# Fitting an antibody to a bacterial cold-shock protein

The starting design is an antibody Fv whose heavy and light chains sit across the strands and neighbouring loops of a bacterial cold-shock protein.

Target: MEFSSVPKEEGTVKWFNVSKGYGFVTRQNGDDVFVHFRSIKGKGRRILHEGQTVSFRVSEGDKGPQADDVEPLSKG

Starting design: VH: EVQLVESGGGLVQPGGSLKLSCAASGFTFKYRYMHWVRQASGKGLEWVGRIKTKAKNYATAYAASMRGRLTISRDDSKNTAFLQMNSLKSDDTAMYYCVIIYQRYLGQWGQGTLVTVSS VL: DIVMTQSPLSLSVTPGEPASISCRSSQSVLDIFGVSLLEWYLQKPGQSPQPLIYLADNRASGVPDRFSGSGSGTDFTLKIIRVEAEDAGTYYCMQNKATPNTFGQGTRLEIK

Structure prediction before any mutation:
């Protein structure tokens, strides 16, 4: 409904192609969700790496699910 | 793993009806649009129609050549999509596939069910 | 409707040699991110279509690296570096930009 009302979830980067700027994240339920680099939050390079744990929101639509507000999870 | 299994095909006379089923497993069925694609023997692939999700009021679309003779429906509690075909003609003879098609995702096809319309 | 045109419609290739199949769309199949919504399928004799390539140039899981896709917007190519006997069948491109989804006519690949 409102912005930020969709809860974030965690998943694992299946693959991300740096030169094309998109890839897929696997959700905990096993579904894959599309991620474009413009949806990755943070400073610097907006890239992901296979196997990386990320948090994100999923929006549904005619194009299928898409990951939004994607953040790599790390301690340091 | 994704599985799509069609059933309900068979031999019918022109003017008859059939209802095809597509049993789905290995994914969250209620969030996927479900499509039907057909192929006459020795011919290419032809999109037949699709049904959207509950969030989109189960909206349907049909190929122009089939409009008025088809109804696509789904039962999300049973992970099953349906294709009701009426007023069948001999040129509707084909293998009918249920297919998951999302714009940015790899398509997933069933094995198909054969519909033969012959006197 | 977006018309998809494949060429050639038939191709006969000696094992070990390359093959190339063209697919052209009547309208751009780019989405808002500039991603080409174009897929390639192989239908082996007696089987349902199986996925080869999605988003123009990404191989489906389990597809050998001798297969590659290229192109953007309206012009696409599927290449097989060295054809093997198991590659025989009919290859289809499909656009996933607009409803109805539409397919090329198919390219029949035969092994000499």
């Amino acid at each position: 409904m409102e912005f930020s009302s969709v809860p974030k979830e965690e998943g694992t980067v299946k693959w991300f192609n740096v030169s094309k700027g998109y890839g897929f994240v696997t959700r905990q339920n096993g579904d894959d969700v599309f991620v474009h680099f413009r949806s990755i939050k943070g400073k610097g390079r907006r890239i992901l790496h296979e196997g990386q744990t990320v948090s994100f929101r999923v929006s549904e639509g005619d194009k299928g699910p898409q990951a939004d507000d994607v953040e790599p999870l790390s301690k340091g | 793993e994704v599985q799509l299994v069609e059933s309900g095909g068979g031999l019918v006379q022109p003017g008859g009806s059939l209802k095809l089923s597509c049993a789905a497993s290995g994914f969250t069925f209620k969030y996927r649009y479900m499509h039907w694609v057909r192929q006459a023997s020795g011919k290419g692939l032809e999109w037949v129609g699709r049904i959207k999700t509950k969030a989109k009021n189960y909206a349907t679309a049909y190929a122009a050549s089939m409009r008025g003779r088809l109804t696509i429906s789904r039962d999300d509690s049973k992970n099953t999509a349906f294709l009701q075909m009426n007023s069948l003609k001999s040129d509707d003879t084909a293998m009918y596939y249920c297919v998951i098609i999302y714009q940015r995702y790899l398509g997933q096809w069933g094995q198909g069910t054969l519909v033969t319309v012959s006197s | 409707d977006i018309v998809m045109t494949q060429s050639p419609l038939s191709l006969s290739v000696t094992p070990g040699e390359p093959a190339s199949i063209s697919c052209r769309s009547s309208q751009s199949v780019l989405d808002i991110f500039g991603v080409s919504l174009l897929e390639w399928y192989l239908q082996k004799p007696g089987q349902s279509p199986q996925p080869l390539i999605y988003l123009a140039d990404n191989r489906a899981s389990g597809v050998p690296d001798r297969f590659s896709g290229s192109g953007s917007g309206t012009d696409f190519t599927l290449k097989i570096i060295r054809v093997e006997a198991e590659d025989a069948g009919t290859y289809y491109c499909m656009q996933n930009k607009a409803t109805p989804n539409t397919f090329g006519q198919g390219t029949r690949l035969e092994i000499k």

Binder residues carry H: or L: for their chain, and target residues have no prefix. Numbering is sequential along each chain. Every structure and outcome here comes from computation, with nothing measured in an assay.

The light chain and the third heavy-chain loop cover the target's aromatic residues W15, Y22, F24 and F34. Salt bridges join H:K52 to D62 and L:D57 to K20. This design is our first running best, and each mutant is built on the running best of the moment.

## H:K52R and L:V35F

H:K52 pairs with D62, and L:V35 rests on Y22. Would these replacements change predicted binding?

Result: Yes, it weakens. No reliable pose emerges, so contacts cannot tell us why. The starting design stays.

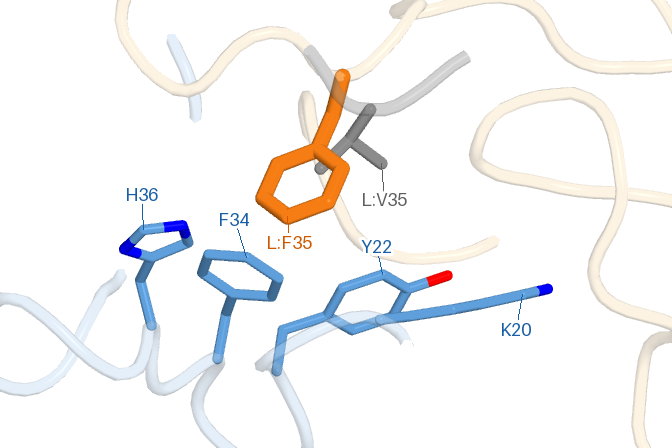
L:V35F near K20, Y22, F34 and H36, with the old side chain gray, the new one orange and target residues blue. Here and below, any dashes link polar atoms that lie close in one sampled model; some don't hold up in repeat predictions, and the text doesn't count them.

## L:F33L and L:N58D

L:F33 touches F34, H36 and Q66; L:N58 touches W15 and hydrogen-bonds to K20 and Y22. Is this mutant a stronger predicted binder?

Result: No, about equivalent, and it is set aside. Leucine retains only H36, while aspartate retains W15 and Y22. The missing contacts seem dispensable here.

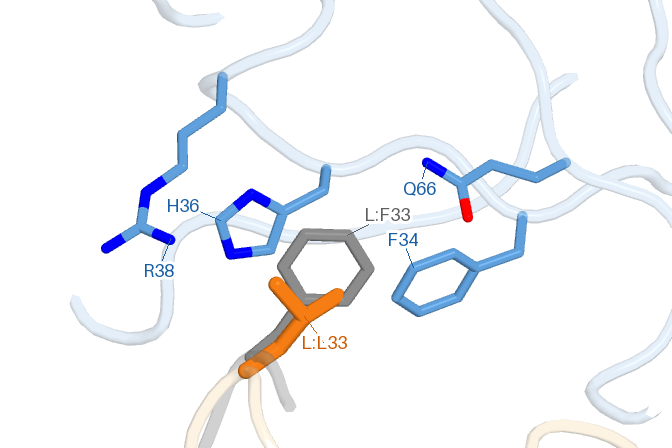
L:F33L beside F34, H36, R38 and Q66.

## H:Q103R and L:N58K

H:Q103 lies against K63, and L:N58 meets W15, K20 and Y22. Suppose both become positively charged: what happens to binding?

Result: Predicted binding decreases, and neither replacement stays. The pose is uncertain, so repulsion from K63 or K20 is only a guess.

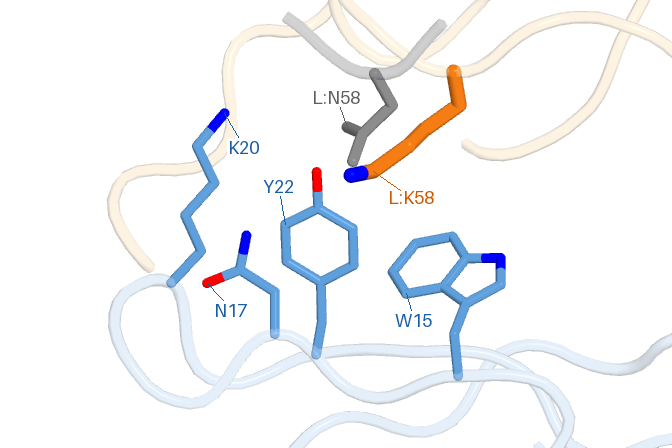
L:N58K beside W15, N17, K20 and Y22.

## H:Y105G and L:L55H

H:Y105 contacts F24, V33 and P65 and hydrogen-bonds to the backbone of F34 and P65; L:L55 touches Y22. Would this mutant bind any differently?

Result: Yes, more weakly in the prediction, so it is dropped. There is no dependable pose to inspect, though reduced hydrophobic surface or a looser loop could contribute.

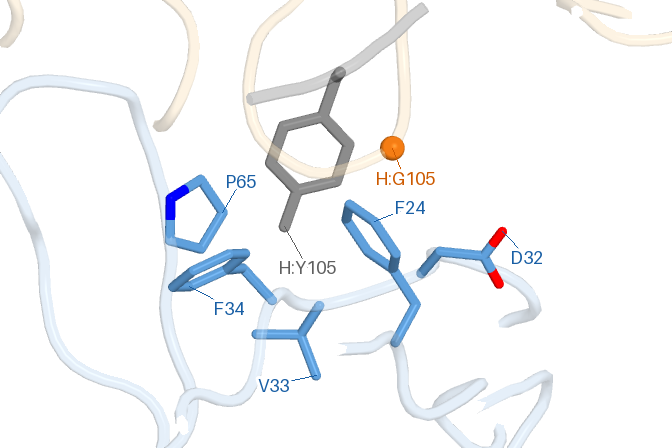
H:Y105G beside F24, V33, F34 and P65.

## H:Y105M and L:Y54W

H:Y105 has those same contacts, and framework residue L:Y54 rests on W15 and F24. Is this mutant predicted to bind more strongly?

Result: No, about equally, and we leave it. In a shifted pose, methionine has no stable contact, while tryptophan spans W15, Y22, F24 and F34. Gains may offset losses.

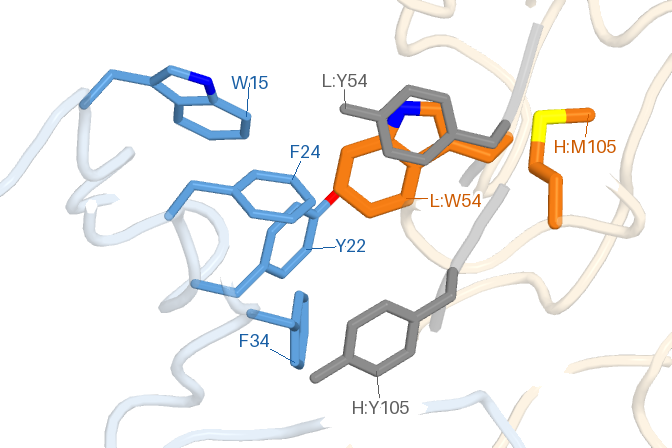
H:Y105M and L:Y54W near W15, Y22, F24 and F34, with the old binder overlaid on the new pose.

## H:K52N and L:Y54G

Now shorten H:K52, the partner of D62, and remove the L:Y54 ring from W15 and F24. What happens?

Result: Predicted binding stays put, as does the running best. Neither new residue holds a contact, but the pose shifts and H:T28 hydrogen-bonds to N29. Repositioning may compensate.

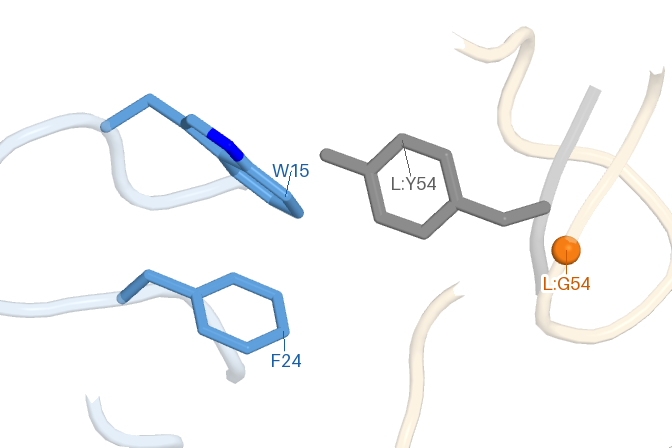
L:Y54G beside W15 and F24.

## H:Y102S and L:F33S

H:Y102 covers G64 and P65; L:F33 meets F34, H36 and Q66. Would serines here alter predicted binding?

Result: No, essentially not, and neither is kept. H:S102 loses steady contact and L:S33 retains only H36, suggesting that neither ring is essential in this design.

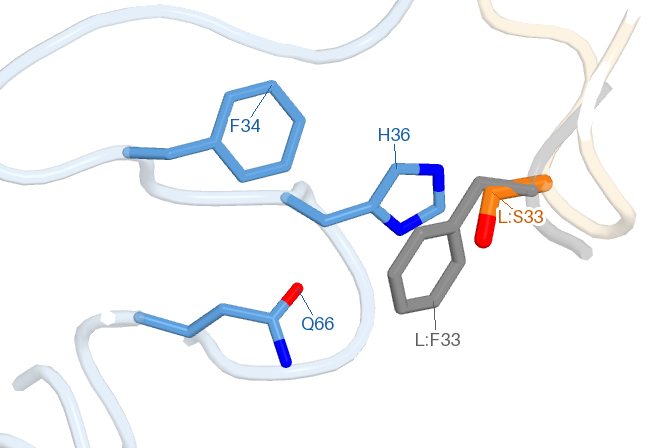
L:F33S beside F34, H36 and Q66.

## H:K56R and L:N58D

H:K56 has no lasting contact, whereas L:N58 meets W15, K20 and Y22. Does this mutant beat the running best?

Result: No, computed binding is equivalent, so we move on. Arginine merely grazes E60, G61 and D62. Aspartate forms a salt bridge with K20 and keeps Y22 but loses W15, perhaps an even trade.

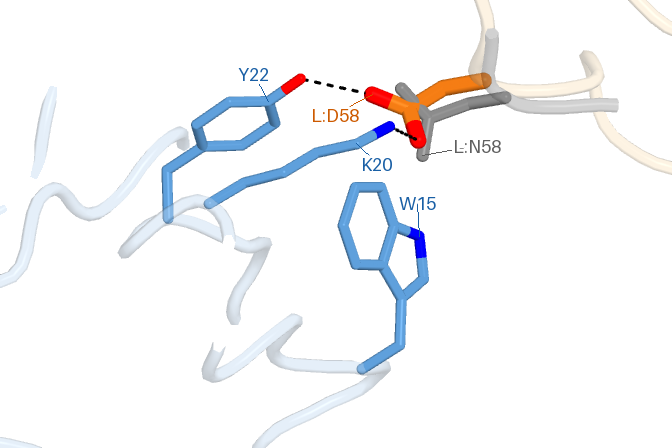
L:N58D beside W15, K20 and Y22.

## H:K56R and L:D57W

Suppose we replace the unengaged H:K56 together with L:D57, which pairs with K20. What does binding do?

Result: It holds level in the prediction, and neither replacement is adopted. Arginine hydrogen-bonds to the E60 backbone; tryptophan touches N17 and K20 and hydrogen-bonds to Y22. The pose shifts, and losses, including H:Y105 against F24, may cancel these gains.

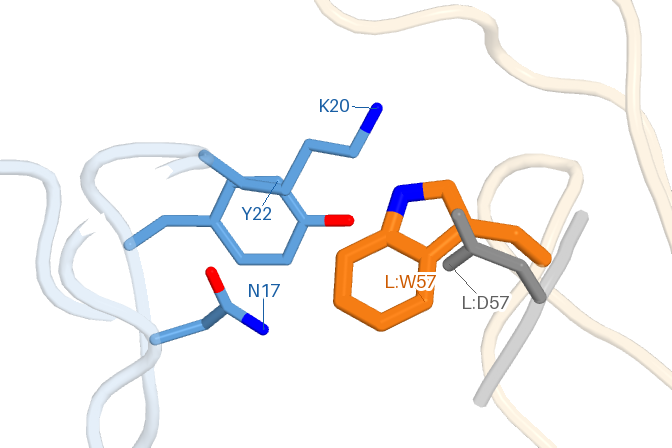
L:D57W beside N17, K20 and Y22.

## L:F33L and L:Y54M

L:F33 lies on F34, H36 and Q66, and L:Y54 on W15 and F24. Would these non-aromatic replacements make a difference?

Result: No, predicted binding is much the same, and the starting design remains. Leucine meets H36 and R38, and methionine keeps F24. Smaller hydrophobic side chains apparently suffice here.

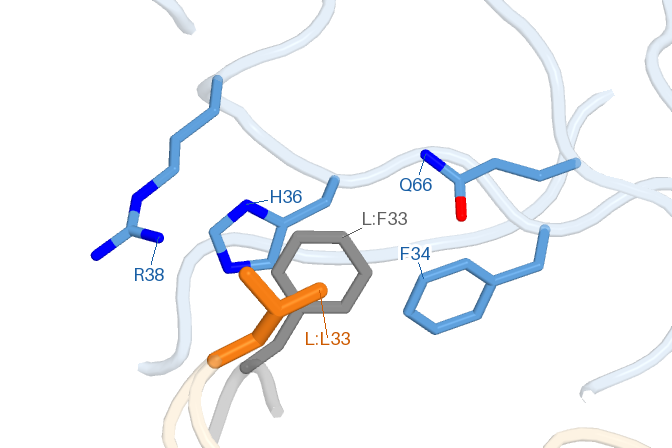
L:F33L near F34, H36, R38 and Q66.

## H:Y31R and H:Y105L

H:Y31 only brushes E60, while H:Y105 engages F24, V33, P65 and the F34 backbone. Is this mutant a stronger predicted binder?

Result: Yes, stronger, and it becomes the running best. Arginine forms a salt bridge with E60 despite nearing the positive R27, and leucine settles against F24 and D32. Charge pairing, a better nonpolar fit or both may be responsible.

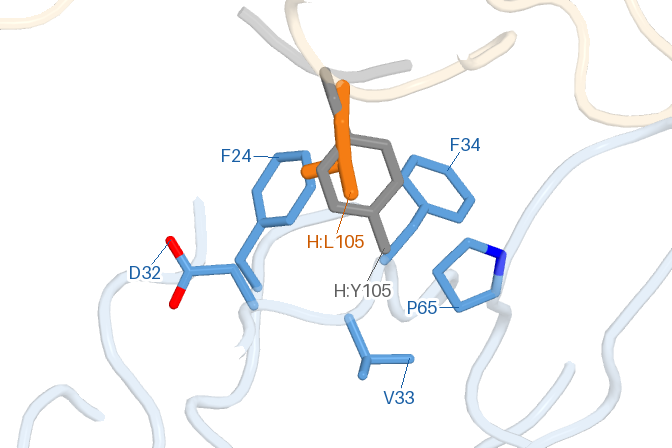
H:Y105L beside F24, D32, V33, F34 and P65.

## L:F33K and L:N58R

L:F33 now touches F34, H36, R38 and Q66; L:N58 meets W15 and hydrogen-bonds to Y22. What happens if both turn positive?

Result: Predicted binding decreases, and the mutant is discarded. L:K33 hydrogen-bonds to H36 and Q66 but leaves F34 and R38, while L:R58 keeps only W15. Lost contacts may matter, and positive charge may be unwelcome near R38 and K20.

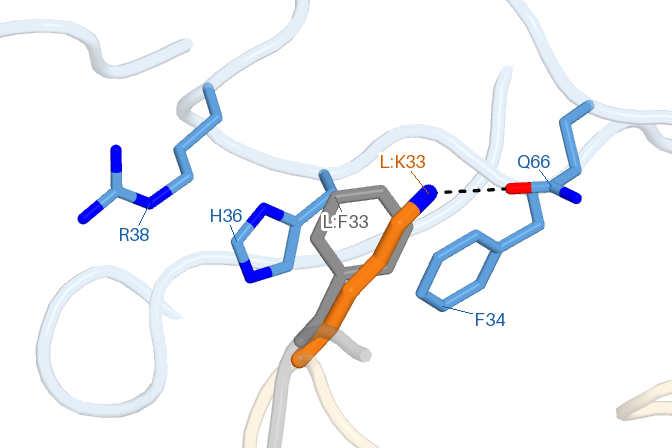
L:F33K beside F34, H36, R38 and Q66.

## H:R104P and L:F33Y

H:R104 touches F34 and hydrogen-bonds to Q66, close to the like-charged K63. L:F33 contacts F34, H36, R38 and Q66. Would this mutant bind differently?

Result: Yes, it is predicted to bind more strongly, and both replacements carry forward. The pose shifts, placing proline against F24 and D32 and tyrosine against F34, H36 and R38. Proline may relieve repulsion and stiffen the loop, but its effect cannot be separated from tyrosine's.

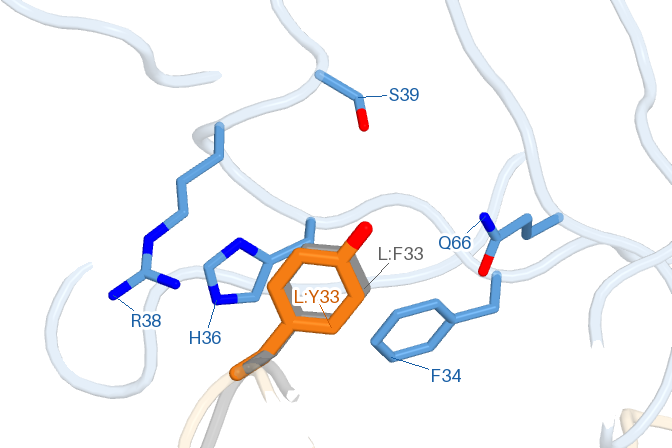
L:F33Y beside F34, H36, R38 and S39.

## L:I32L and L:Y33G

L:I32 scarcely reaches R38, while L:Y33 rests on F34, H36 and R38. Is this mutant stronger than the running best?

Result: No, it is computed to be weaker and is dropped. Leucine finds no stable partner, and glycine offers only a backbone hydrogen bond to H36. The missing ring is a plausible cause, although the starting design tolerates its loss.

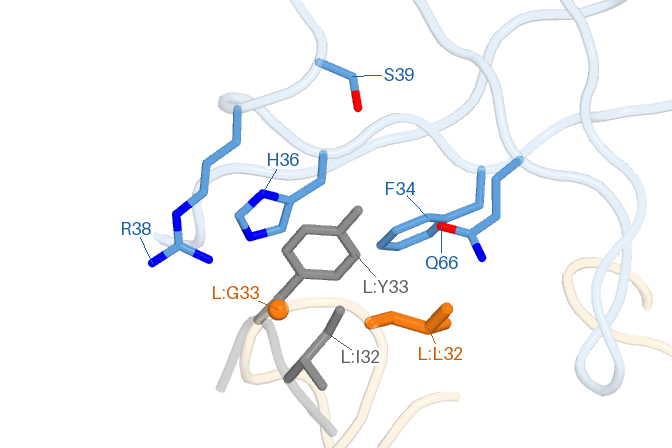
L:I32L and L:Y33G near F34, H36, R38 and S39.

## H:Y102Q and H:G107R

H:Y102 now just skims F34 and K63, and H:G107 has no regular contact. Introduce these replacements, and what happens?

Result: Predicted binding increases, giving a new running best. Glutamine only grazes D62, K63 and G64, and arginine holds no contact, so direct interactions do not explain the gain. It may be indirect: H:R31 leaves R27, touches N29 and pairs with D31, while H:P104 reaches P65.

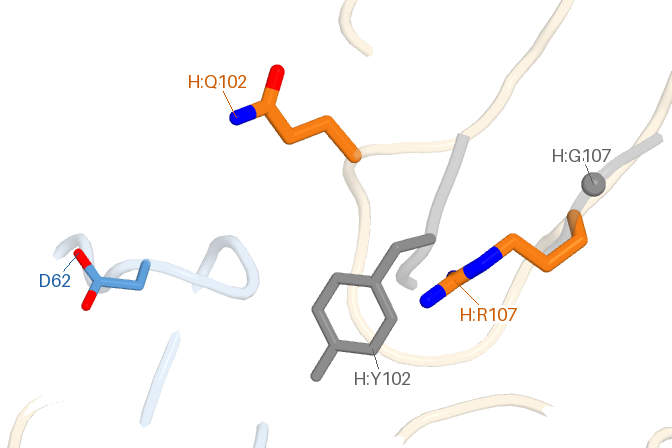
H:Y102Q and H:G107R with D62, the old binder overlaid on the new pose.

## H:Y33H and L:K97R

H:Y33 makes glancing contact with E60, as L:K97 does with D62. Would replacing them change predicted binding?

Result: No, essentially not, and the running best stands. Both new residues stay just as marginal, probably leaving little to gain or lose.

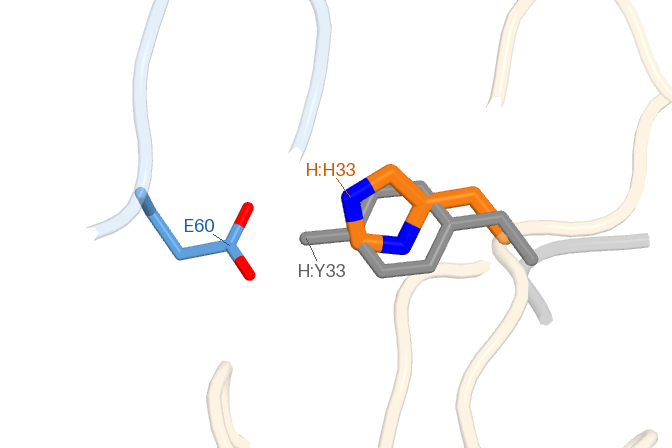
H:Y33H beside E60.

## H:L105M and L:Y33S

H:L105 sits against K14, F24 and D32; L:Y33 covers F34 and H36 and hydrogen-bonds to S39. Is this mutant a stronger predicted binder?

Result: No, far weaker, and it is rejected. Methionine retains only D32 and serine only H36, and the salt bridge from L:D31 to K63 disappears. Lost packing on F24 and F34 may be costly. Each new residue is tolerated in an earlier mutant, so the penalty probably depends on their combination or on the remodelled interface.

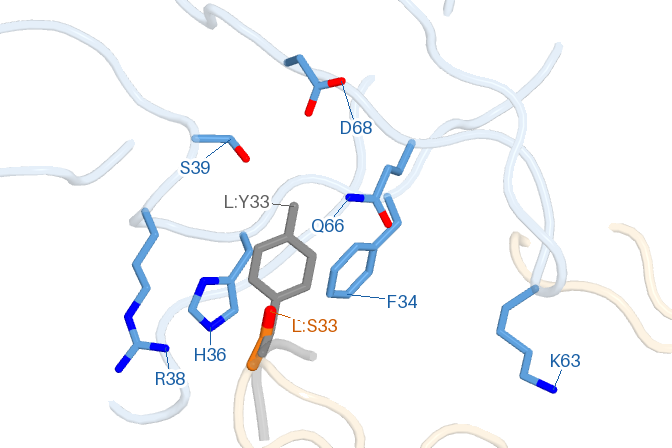
L:Y33S near F34, H36, S39 and K63.

## What this target wants from a binder

The overall best combines H:Y31R, H:Y102Q, H:R104P, H:Y105L, H:G107R and L:F33Y. It is predicted to bind far better than the start, with moderate confidence in its modelled interface.

Final design: VH: EVQLVESGGGLVQPGGSLKLSCAASGFTFKRRYMHWVRQASGKGLEWVGRIKTKAKNYATAYAASMRGRLTISRDDSKNTAFLQMNSLKSDDTAMYYCVIIQQPLLRQWGQGTLVTVSS VL: DIVMTQSPLSLSVTPGEPASISCRSSQSVLDIYGVSLLEWYLQKPGQSPQPLIYLADNRASGVPDRFSGSGSGTDFTLKIIRVEAEDAGTYYCMQNKATPNTFGQGTRLEIK

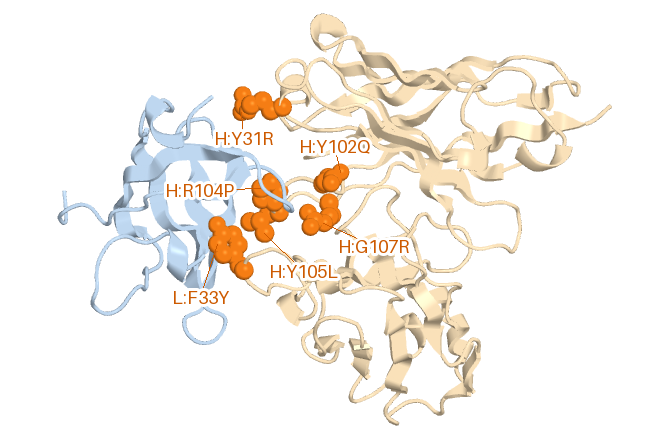
The final complex, with the target pale blue, the binder pale orange and side chains that differ from the start as orange spheres.

The predictions favor nonpolar cover for the target's aromatic face. H:P104 and H:L105 supply compact side chains at F24 and D32, while L:V35, L:Y54 and L:L55 together cover W15, Y22 and F24. L:Y33 adds a ring against F34 and H36 and a hydrogen bond to S39.

Around that face, they favor complementary charges: H:R31 and H:R32 with D31, L:D31 with K63, and L:D57 with K20. Polar L:N58 hydrogen-bonds to K20 and Y22, and aspartate is tolerated there in the starting design.

Because the replacements come in pairs, lessons about single positions remain tentative. Still, the predictions favor avoiding positive charge at L:58 and, once the interface takes its final form, keeping leucine at H:105 and avoiding very small residues at L:33.